How does an antibody grip a surface crowded with carboxylates yet interrupted by aromatic rings? Acidic side chains need polar partners when they leave water, while the rings between them call for close nonpolar contact. This mostly helical site on a zinc/iron-chelating domain-containing protein from Gloeocapsopsis poses both demands. All structures and binding outcomes described here come from computer prediction, not experiment.

The target sequence is: MATWHCVKQCGACCNLDPADRPDIEDYLSPAELELYFSMVGENGWCINYDRVTRECRIYPDRPRFCRVEPAIFQEMYSIFPEELNDFAIECCQQQISGVYGDRSLEMLRFEQATKD

The starting antibody Fv is: VH: QVQLQESGGGLVQPRGSLKLSCAASGFRISNIPMNWVRQAPGKGLEWVARILSKRRYYATYYADSVRDRFTISRDDSQSMLYLQMNNLKTEDTGIYYCVRFVNYDNGDYWGQGTTLTVSS VL: DIQLTQSPSSLAVSAGEKVTMNCKSSQNLLESDDNKNFLAWYRQKPGQSPKLLIYWASIRASGVPDRFTGSGSGTDFTLTISSVQAEDLAVYYCKQFYSFNTFGGGTKLEIK

Predicted complex (target, then binder):
């Protein structure tokens, strides 16, 4: 049974490259889209991503679309709290695959961290 | 202008079959779960079926009252939602709504409904 | 399965009066991580599709007049119409969306 966890120093969610998210407008309000695009930095990396620590500089104050929470995912994706775990795992796997690759150390660490 | 439009309702005999369609316009359905909700004459609302997005492998869920008789499906390229109804019973009579449950902000998208009558 | 019980089943009031209707859930709808209640209220006018009025138990959907107020938490929820208007003739449903979408039986509001 896999249980979702945010893996520290992964960094995948901080790659905001719009080319990898052609459907982002389906999930964000106009104001949130403006914020999202303002956060996109060089090579798609979030302006708040620290390349040295591999952490988000504003982690406690992340925008709604950067957090994995039941009510947020209901608002964005119309899923129930009981569906959150599997949905979050799938989202992270797809993101890690796109940023680092299916056979990356980041994918191995994520899959190892989510196993019981 | 977001719109959901159901079609395919009609009069059917018990144990018969009928397929309902729902056309979506003004938004993409490809990334969201879609639902059917029904309402028997003079009665309340009953959720019937839900189908998830491609990301969730189009997983389907059904109310116990219709399990194994109804099949929900979708065609994202044509923005269509379907409900195949088999072995129909008189208690299946009602208005069938195609629904995107938003539960947030500007509310859900509901169609106008299409009427199914199951009568001998 | 989460069951919702609405009361009263119907009521009739004069325009301008205050109306209160209740919804009780068989399970706690308050999600602790978000501190939000997964409950919504809908209005269905005669011959029309249902329309969302309130979500997260207390937040009015866009375009809903201030006279509609949702309150309550956990298992007990209330919809209040502070000054009923003629166009409020409808059936009102609560719906939980914590696990699937389950509707209450409805409260029919008539205007004398």
């Amino acid at each position: 049974m896999a249980t979702w966890h945010c893996v520290k120093q992964c960094g995948a969610c901080c790659n905001l490259d719009p080319a990898d998210r052609p459907d982002i407008e389906d999930y964000l309000s106009p104001a949130e889209l403006e914020l999202y695009f303002s956060m996109v930095g060089e090579n798609g990396w979030c302006i708040n991503y620290d390349r040295v620590t591999r952490e988000c500089r504003i982690y406690p104050d992340r925008p709604r679309f950067c957090r994995v929470e039941p009510a947020i995912f209901q608002e964005m994706y119309s899923i129930f709290p009981e569906e959150l775990n599997d949905f979050a795992i799938e989202c992270c796997q797809q993101q890690i695959s796109g940023v680092y690759g299916d056979r990356s150390l980041e994918m191995l660490r994520f899959e190892q961290a989510t196993k019981d | 202008q977001v719109q959901l439009q159901e079609s395919g309702g009609g009069l059917v005999q018990p144990r018969g079959s009928l397929k309902l369609s729902c056309a979506a316009s003004g938004f993409r359905i490809s990334n969201i779960p879609m639902n059917w909700v029904r309402q028997a004459p003079g009665k309340g609302l009953e959720w019937v079926a839900r189908i998830l997005s491609k990301r969730r492998y189009y997983a389907t869920y059904y109310a116990d009252s219709v399990r194994d008789r109804f099949t929900i499906s979708r065609d994202d390229s044509q923005s269509m939602l379907y409900l195949q109804m088999n072995n129909l019973k008189t208690e299946d009579t009602g208005i069938y709504y195609c629904v995107r449950f938003v539960n947030y902000d500007n509310g859900d998208y509901w169609g106008q409904g299409t009427t199914l009558t199951v009568s001998s | 399965d989460i069951q919702l019980t609405q009361s009263p089943s119907s009521l009739a009031v004069s325009a301008g009066e205050k109306v209160t209707m209740n919804c009780k859930s068989s399970q706690n709808l308050l999600e602790s991580d978000d501190n939000k209640n997964f409950l919504a209220w809908y209005r269905q006018k005669p011959g029309q599709s249902p329309k969302l009025l309130i979500y997260w138990a207390s937040i009015r959907a866009s375009g809903v007049p201030d006279r509609f107020t949702g309150s309550g938490s956990g298992t007990d929820f209330t919809l209040t119409i502070s000054s009923v208007q003629a166009e409020d003739l409808a059936v009102y449903y609560c719906k939980q969306f914590y696990s699937f979408n389950t509707f209450g039986g409805g409260t029919k509001l008539e205007i004398k």

Antibody residues are marked VH or VL and numbered sequentially along each chain; unmarked residues belong to the target. Each step is compared with the reference, the best design so far.

Step 1, VH p.Phe101Leu / VL p.Phe38Ile / VL p.Phe97Thr, is predicted to diminish binding sharply. In the reference, the VH Phe101 backbone hydrogen-bonds to Ser78, VL Phe38 lies against Pro70, Ala71, Gln74 and Pro81, and VL Phe97 meets Gln74. The variant cannot be placed reliably, perhaps because removing three rings leaves too little shape complementarity. The starting design remains the reference.

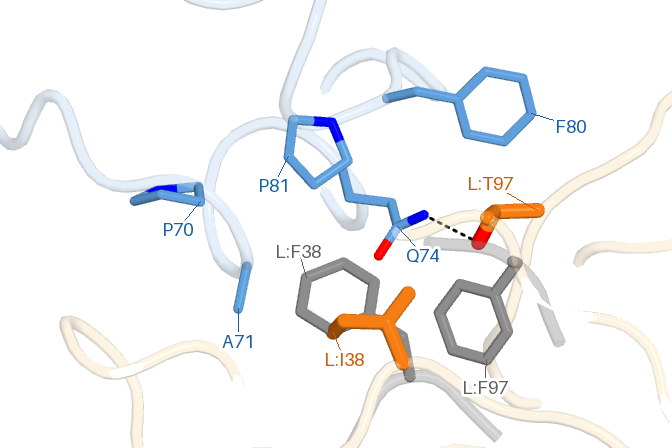
VL p.Phe38Ile and VL p.Phe97Thr near Pro70, Gln74 and Pro81, with old side chains gray, new ones orange and target residues blue. Only one of the repeated predictions is pictured each time, with dashes for its possible hydrogen bonds; some don't hold up in repeat predictions, and the text doesn't count them.

Step 2, VH p.Ile32Leu / VH p.Tyr104Arg, brings a predicted gain. VH Ile32 has no consistent partner, but leucine, branching farther from the backbone, reaches Tyr77. VH Arg104 keeps the tyrosine's contact with Glu75 and may suit the acidic surface, although it approaches the like-charged Arg64. The pair comes out ahead despite losing the VH Arg55 contact with Phe87 and the VH Val102 backbone bond to Gln74. Both changes enter the reference.

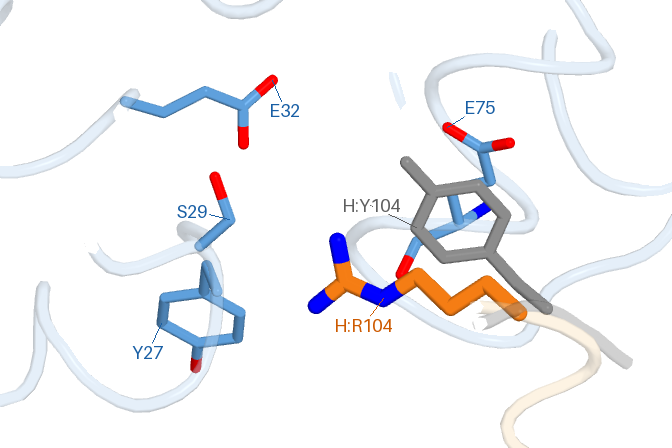
VH p.Tyr104Arg with Tyr27, Glu32 and Glu75.

Step 3, VH p.Pro33Ile / VL p.Ser99Ile, is predicted to be very damaging. The isoleucines still touch Ser78 and Glu82, respectively, but VL Ile99 cannot make the serine's hydrogen bond to Glu82. VH Arg50 also loses its bond to the Ser78 backbone. Nonpolar contact seems a poor replacement for these bonds, and the pair is dropped.

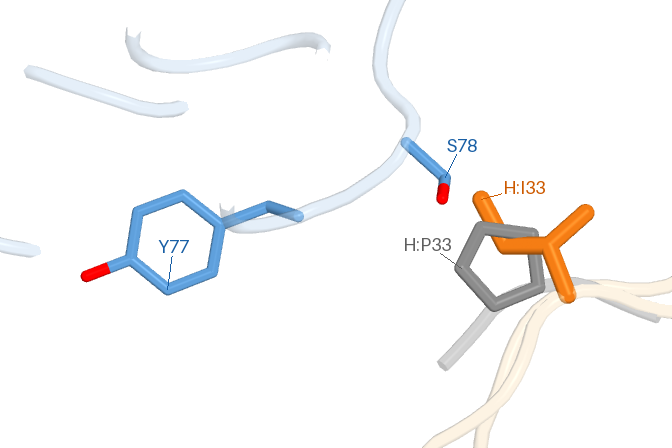
VH p.Pro33Ile beside Tyr77 and Ser78.

Step 4, VH p.Pro33Asn / VL p.Asp34Val / VL p.Phe100Trp, yields a large predicted loss. In the reference, VH Pro33 rests on Ser78, VL Asp34 bonds to the Ala71 backbone and VL Phe100 meets Phe80. Valine would remove a repulsion from Glu69 but also any side-chain hydrogen bonding. With no dependable model of the complex, the cause stays open. The reference stands.

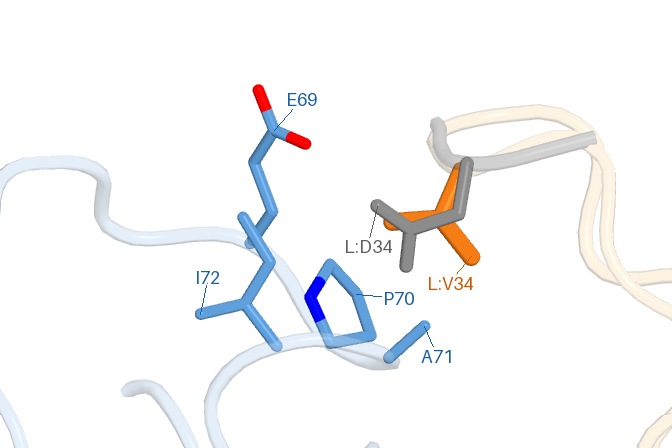
VL p.Asp34Val overlaid on the reference pose near Glu69, Pro70 and Ala71.

Step 5, VH p.Arg56Ser / VL p.Phe97Gly / VL p.Phe100Asp, is predicted to destabilize the complex severely. VH Ser56 gives up the arginine's salt bridge to Glu90 and only grazes Phe87. VL Gly97 trades ring contact with Gln74 for a backbone bond, and VL Asp100 sets a charge against Phe80, where a ring had been. New hydrogen bonds elsewhere apparently cannot repay these losses, and nothing is kept.

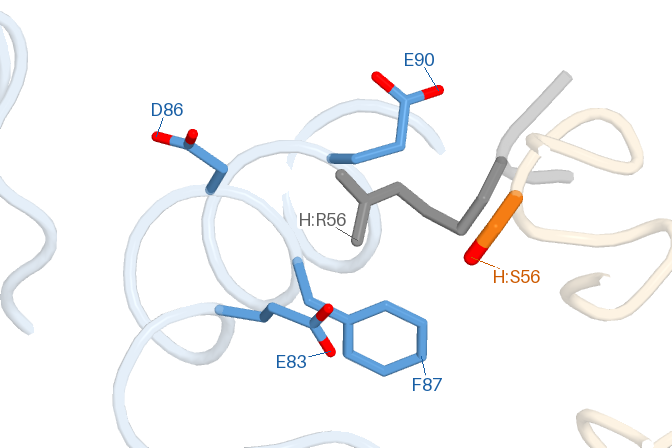
VH p.Arg56Ser among Asp86, Phe87 and Glu90.

Step 6, VH p.Asn31Thr / VH p.Arg56Met / VL p.Phe38Tyr, is predicted to boost binding. VH Thr31 loses the asparagine's bond to Asp23, keeps one to Asp26 and bonds to Tyr27 through its backbone. VH Met56 surrenders the Glu90 salt bridge but lies along Asp86, Phe87 and Glu90, suggesting that length can serve here without charge. VL Tyr38, with its added hydroxyl, bonds to the Ala71 backbone while still touching Gln74 and Pro81. Nearby, VH Arg28 gains a salt bridge to Glu25 and VH Leu32 reaches Tyr27. The three changes share the credit and join the reference.

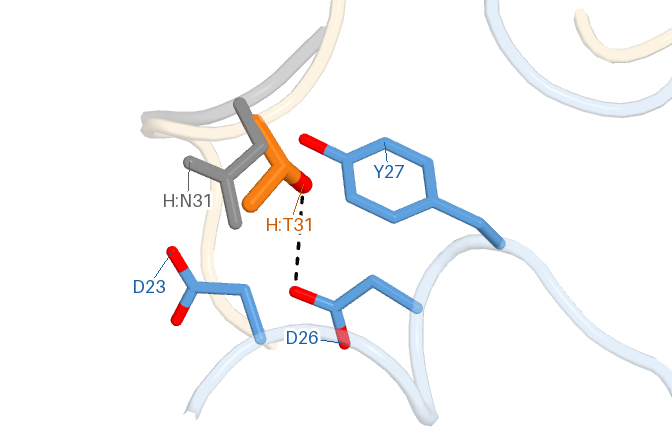
VH p.Asn31Thr with Asp23, Asp26 and Tyr27.

Step 7, VH p.Pro33Tyr / VH p.Tyr57His / VH p.Phe101Pro, is predicted to diminish binding greatly. VH Tyr33 adds contact with Phe80, but the shorter VH His57 loses the tyrosine's bond to Glu90. VH Pro101, which has no amide hydrogen and restricts the loop, loses the backbone bond to Ser78. VH Thr31 also releases Asp26. These lost bonds probably outweigh the added contact, and the set is discarded.

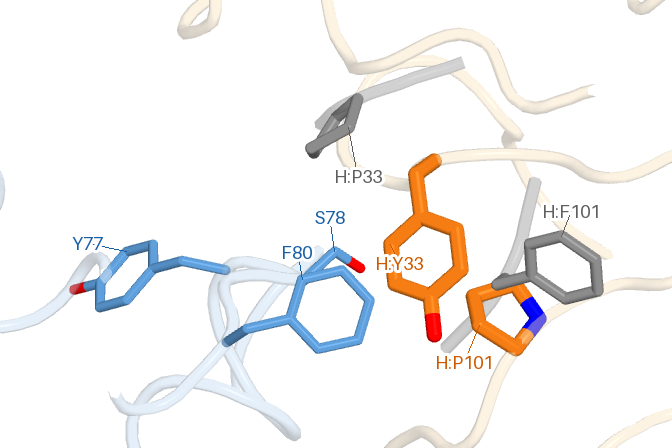
VH p.Pro33Tyr and VH p.Phe101Pro around Tyr77, Ser78 and Phe80.

Step 8, VL p.Asp33Glu / VL p.Phe97Tyr, is predicted to be tolerated, leaving binding about the same. The longer acid still touches Pro70 and the ring still meets Gln74. Unlike the hydroxyl of VL Tyr38, this one finds no partner on the target. The reference is retained.

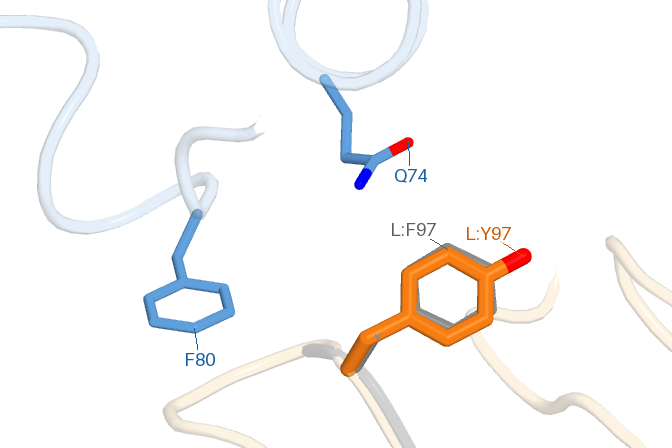
VL p.Phe97Tyr beside Gln74 and Phe80.

Step 9, VH p.Leu32Ile / VH p.Pro33Tyr, gives a predicted loss. Restoring isoleucine removes the contacts with Tyr27 and Tyr77, while VH Tyr33 meets Ile79 in place of Ser78. The VH Arg28 bridge to Glu25 also disappears. This fits a role for leucine's shape, though the neighboring change prevents a clean test. Neither is adopted.

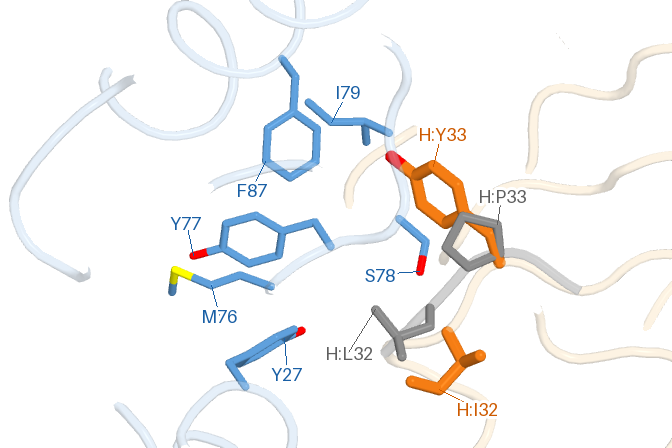
VH p.Leu32Ile and VH p.Pro33Tyr with Tyr27, Tyr77, Ser78 and Ile79.

Step 10, VH p.Met56Asn / VL p.Lys36Met / VL p.Trp56His, is predicted to be highly damaging. VH Asn56 keeps only Phe87 of the methionine's partners. VL Met36 and VL His56 merely brush Ala71, which both predecessors touch, and the tryptophan's contact with Gln74 and bond to Glu75 vanish. The smaller side chains at VH 56 and VL 56 likely leave both patches poorly covered. The reference holds.

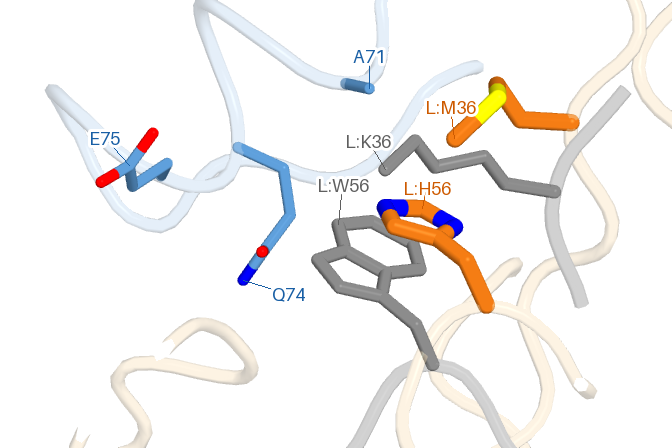
VL p.Trp56His and VL p.Lys36Met near Ala71, Gln74 and Glu75.

Step 11, VH p.Thr31Phe / VH p.Pro33Ile, is predicted to destabilize the complex. VH Phe31 touches only Asp23, forfeiting the threonine's bonds to Asp26 and Tyr27, and VH Ile33 only skims Ser78 and its neighbors. Between them, VH Leu32 loses both target tyrosines, suggesting that the loop sits differently. The pair is set aside.

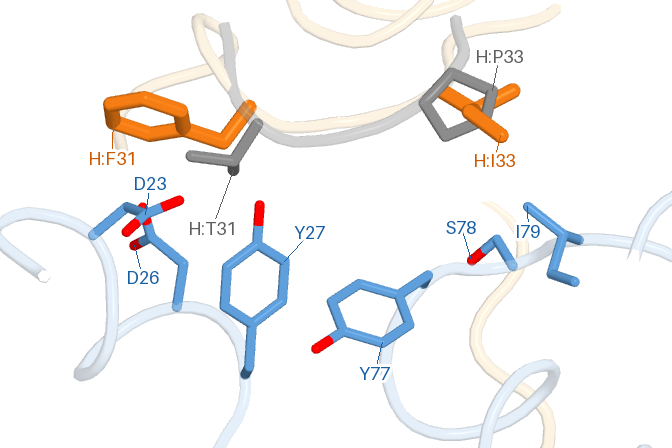
VH p.Thr31Phe and VH p.Pro33Ile with Asp23, Asp26, Tyr27 and Ser78.

Step 12, VH p.Arg50Phe / VH p.Arg55Val / VH p.Phe101His, produces a steep predicted loss. VH Phe50 still meets Phe80 but lacks the arginine's bridge to Glu83 and bond to the Ser78 backbone. VH Val55 no longer reaches Phe87, Cys91 or Gln94, and VH His101 loses the backbone bond to Ser78. Removing two long cations from an acidic interface is plausibly costly, despite new bonds elsewhere. None is carried forward.

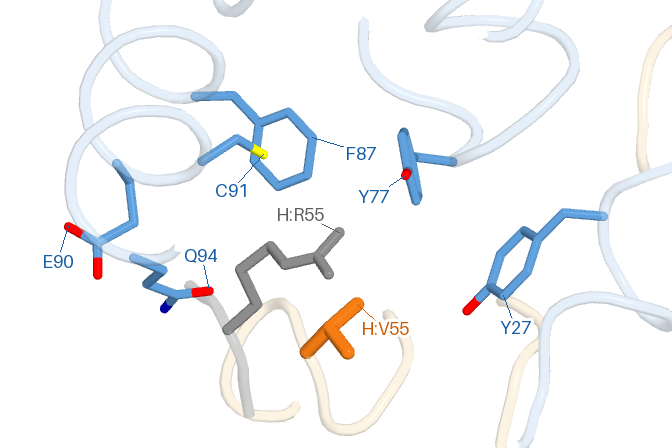
VH p.Arg55Val with Tyr27, Phe87, Cys91 and Gln94.

Step 13, VH p.Thr31Phe / VH p.Arg55Ser / VL p.Asn101Glu, is predicted to diminish binding substantially. No trustworthy placement emerges, so any explanation is tentative. The changes remove side chains that bond to Asp26 and Gln94, and put an acid where VL Asn101 touches Phe80. The reference is unchanged.

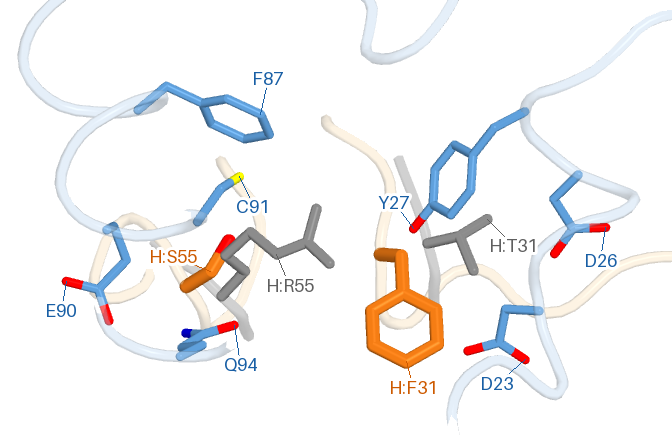
VH p.Thr31Phe and VH p.Arg55Ser overlaid on the reference pose near Asp26, Tyr27, Phe87 and Gln94.

Step 14, VH p.Arg50Trp / VL p.Asp34Tyr, is predicted to destabilize the complex markedly. VH Trp50 touches Phe80 and Glu83 but makes neither the salt bridge nor the Ser78 bond. VL Tyr34 abandons the Ala71 backbone bond and leans on Glu69 and Pro70. Bulk again seems unable to replace polar pairing, and both changes are declined.

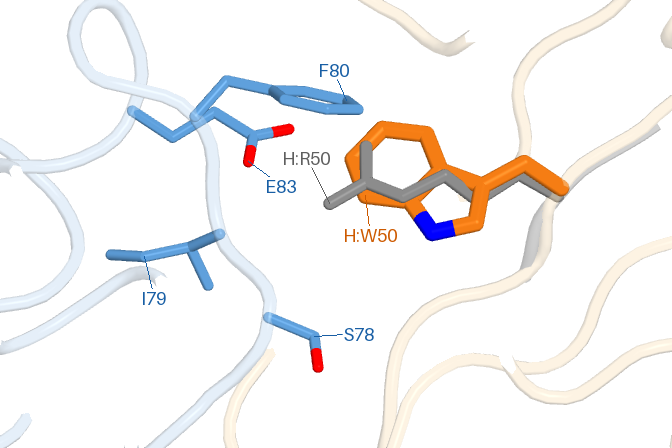
VH p.Arg50Trp among Ser78, Phe80 and Glu83.

The best design is the reference from step 6, carrying VH p.Asn31Thr / VH p.Ile32Leu / VH p.Arg56Met / VH p.Tyr104Arg / VL p.Phe38Tyr. It has a confidently modelled interface and is predicted to bind far better than the start.

Its sequence is: VH: QVQLQESGGGLVQPRGSLKLSCAASGFRISTLPMNWVRQAPGKGLEWVARILSKRMYYATYYADSVRDRFTISRDDSQSMLYLQMNNLKTEDTGIYYCVRFVNRDNGDYWGQGTTLTVSS VL: DIQLTQSPSSLAVSAGEKVTMNCKSSQNLLESDDNKNYLAWYRQKPGQSPKLLIYWASIRASGVPDRFTGSGSGTDFTLTISSVQAEDLAVYYCKQFYSFNTFGGGTKLEIK

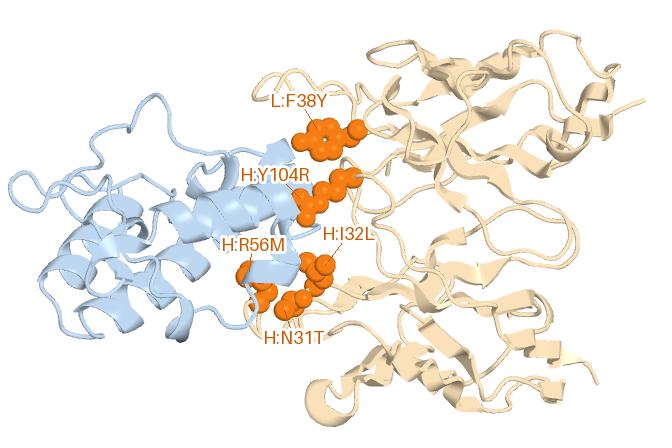
The whole final complex, target pale blue and antibody pale orange, with side chains that differ from the start as orange spheres.

Because every step combines changes, preferences at single positions remain inferences. The predictions favor arginine at VH 28 facing Asp23, Glu25 and Asp26, a small polar residue at VH 31, leucine at VH 32 against Tyr27 and Tyr77, and proline at VH 33. Around Ser78, Phe80 and Glu83, they favor VH Arg50, VH Phe101 and VL Phe100. The helix bearing Phe87, Glu90 and Gln94 suits long side chains: VH Arg55, Met56 and Tyr57. From Ala71 to Glu82, they favor rings at VL 38, 56 and 97, with hydrogen bonds from VL Asp34, Tyr38, Trp56 and Ser99, and they accommodate VH Arg104 beside Glu75. They argue against shortening these long or aromatic side chains, placing acids against Phe80, replacing VH Pro33, or trading well-paired polar groups for bulk.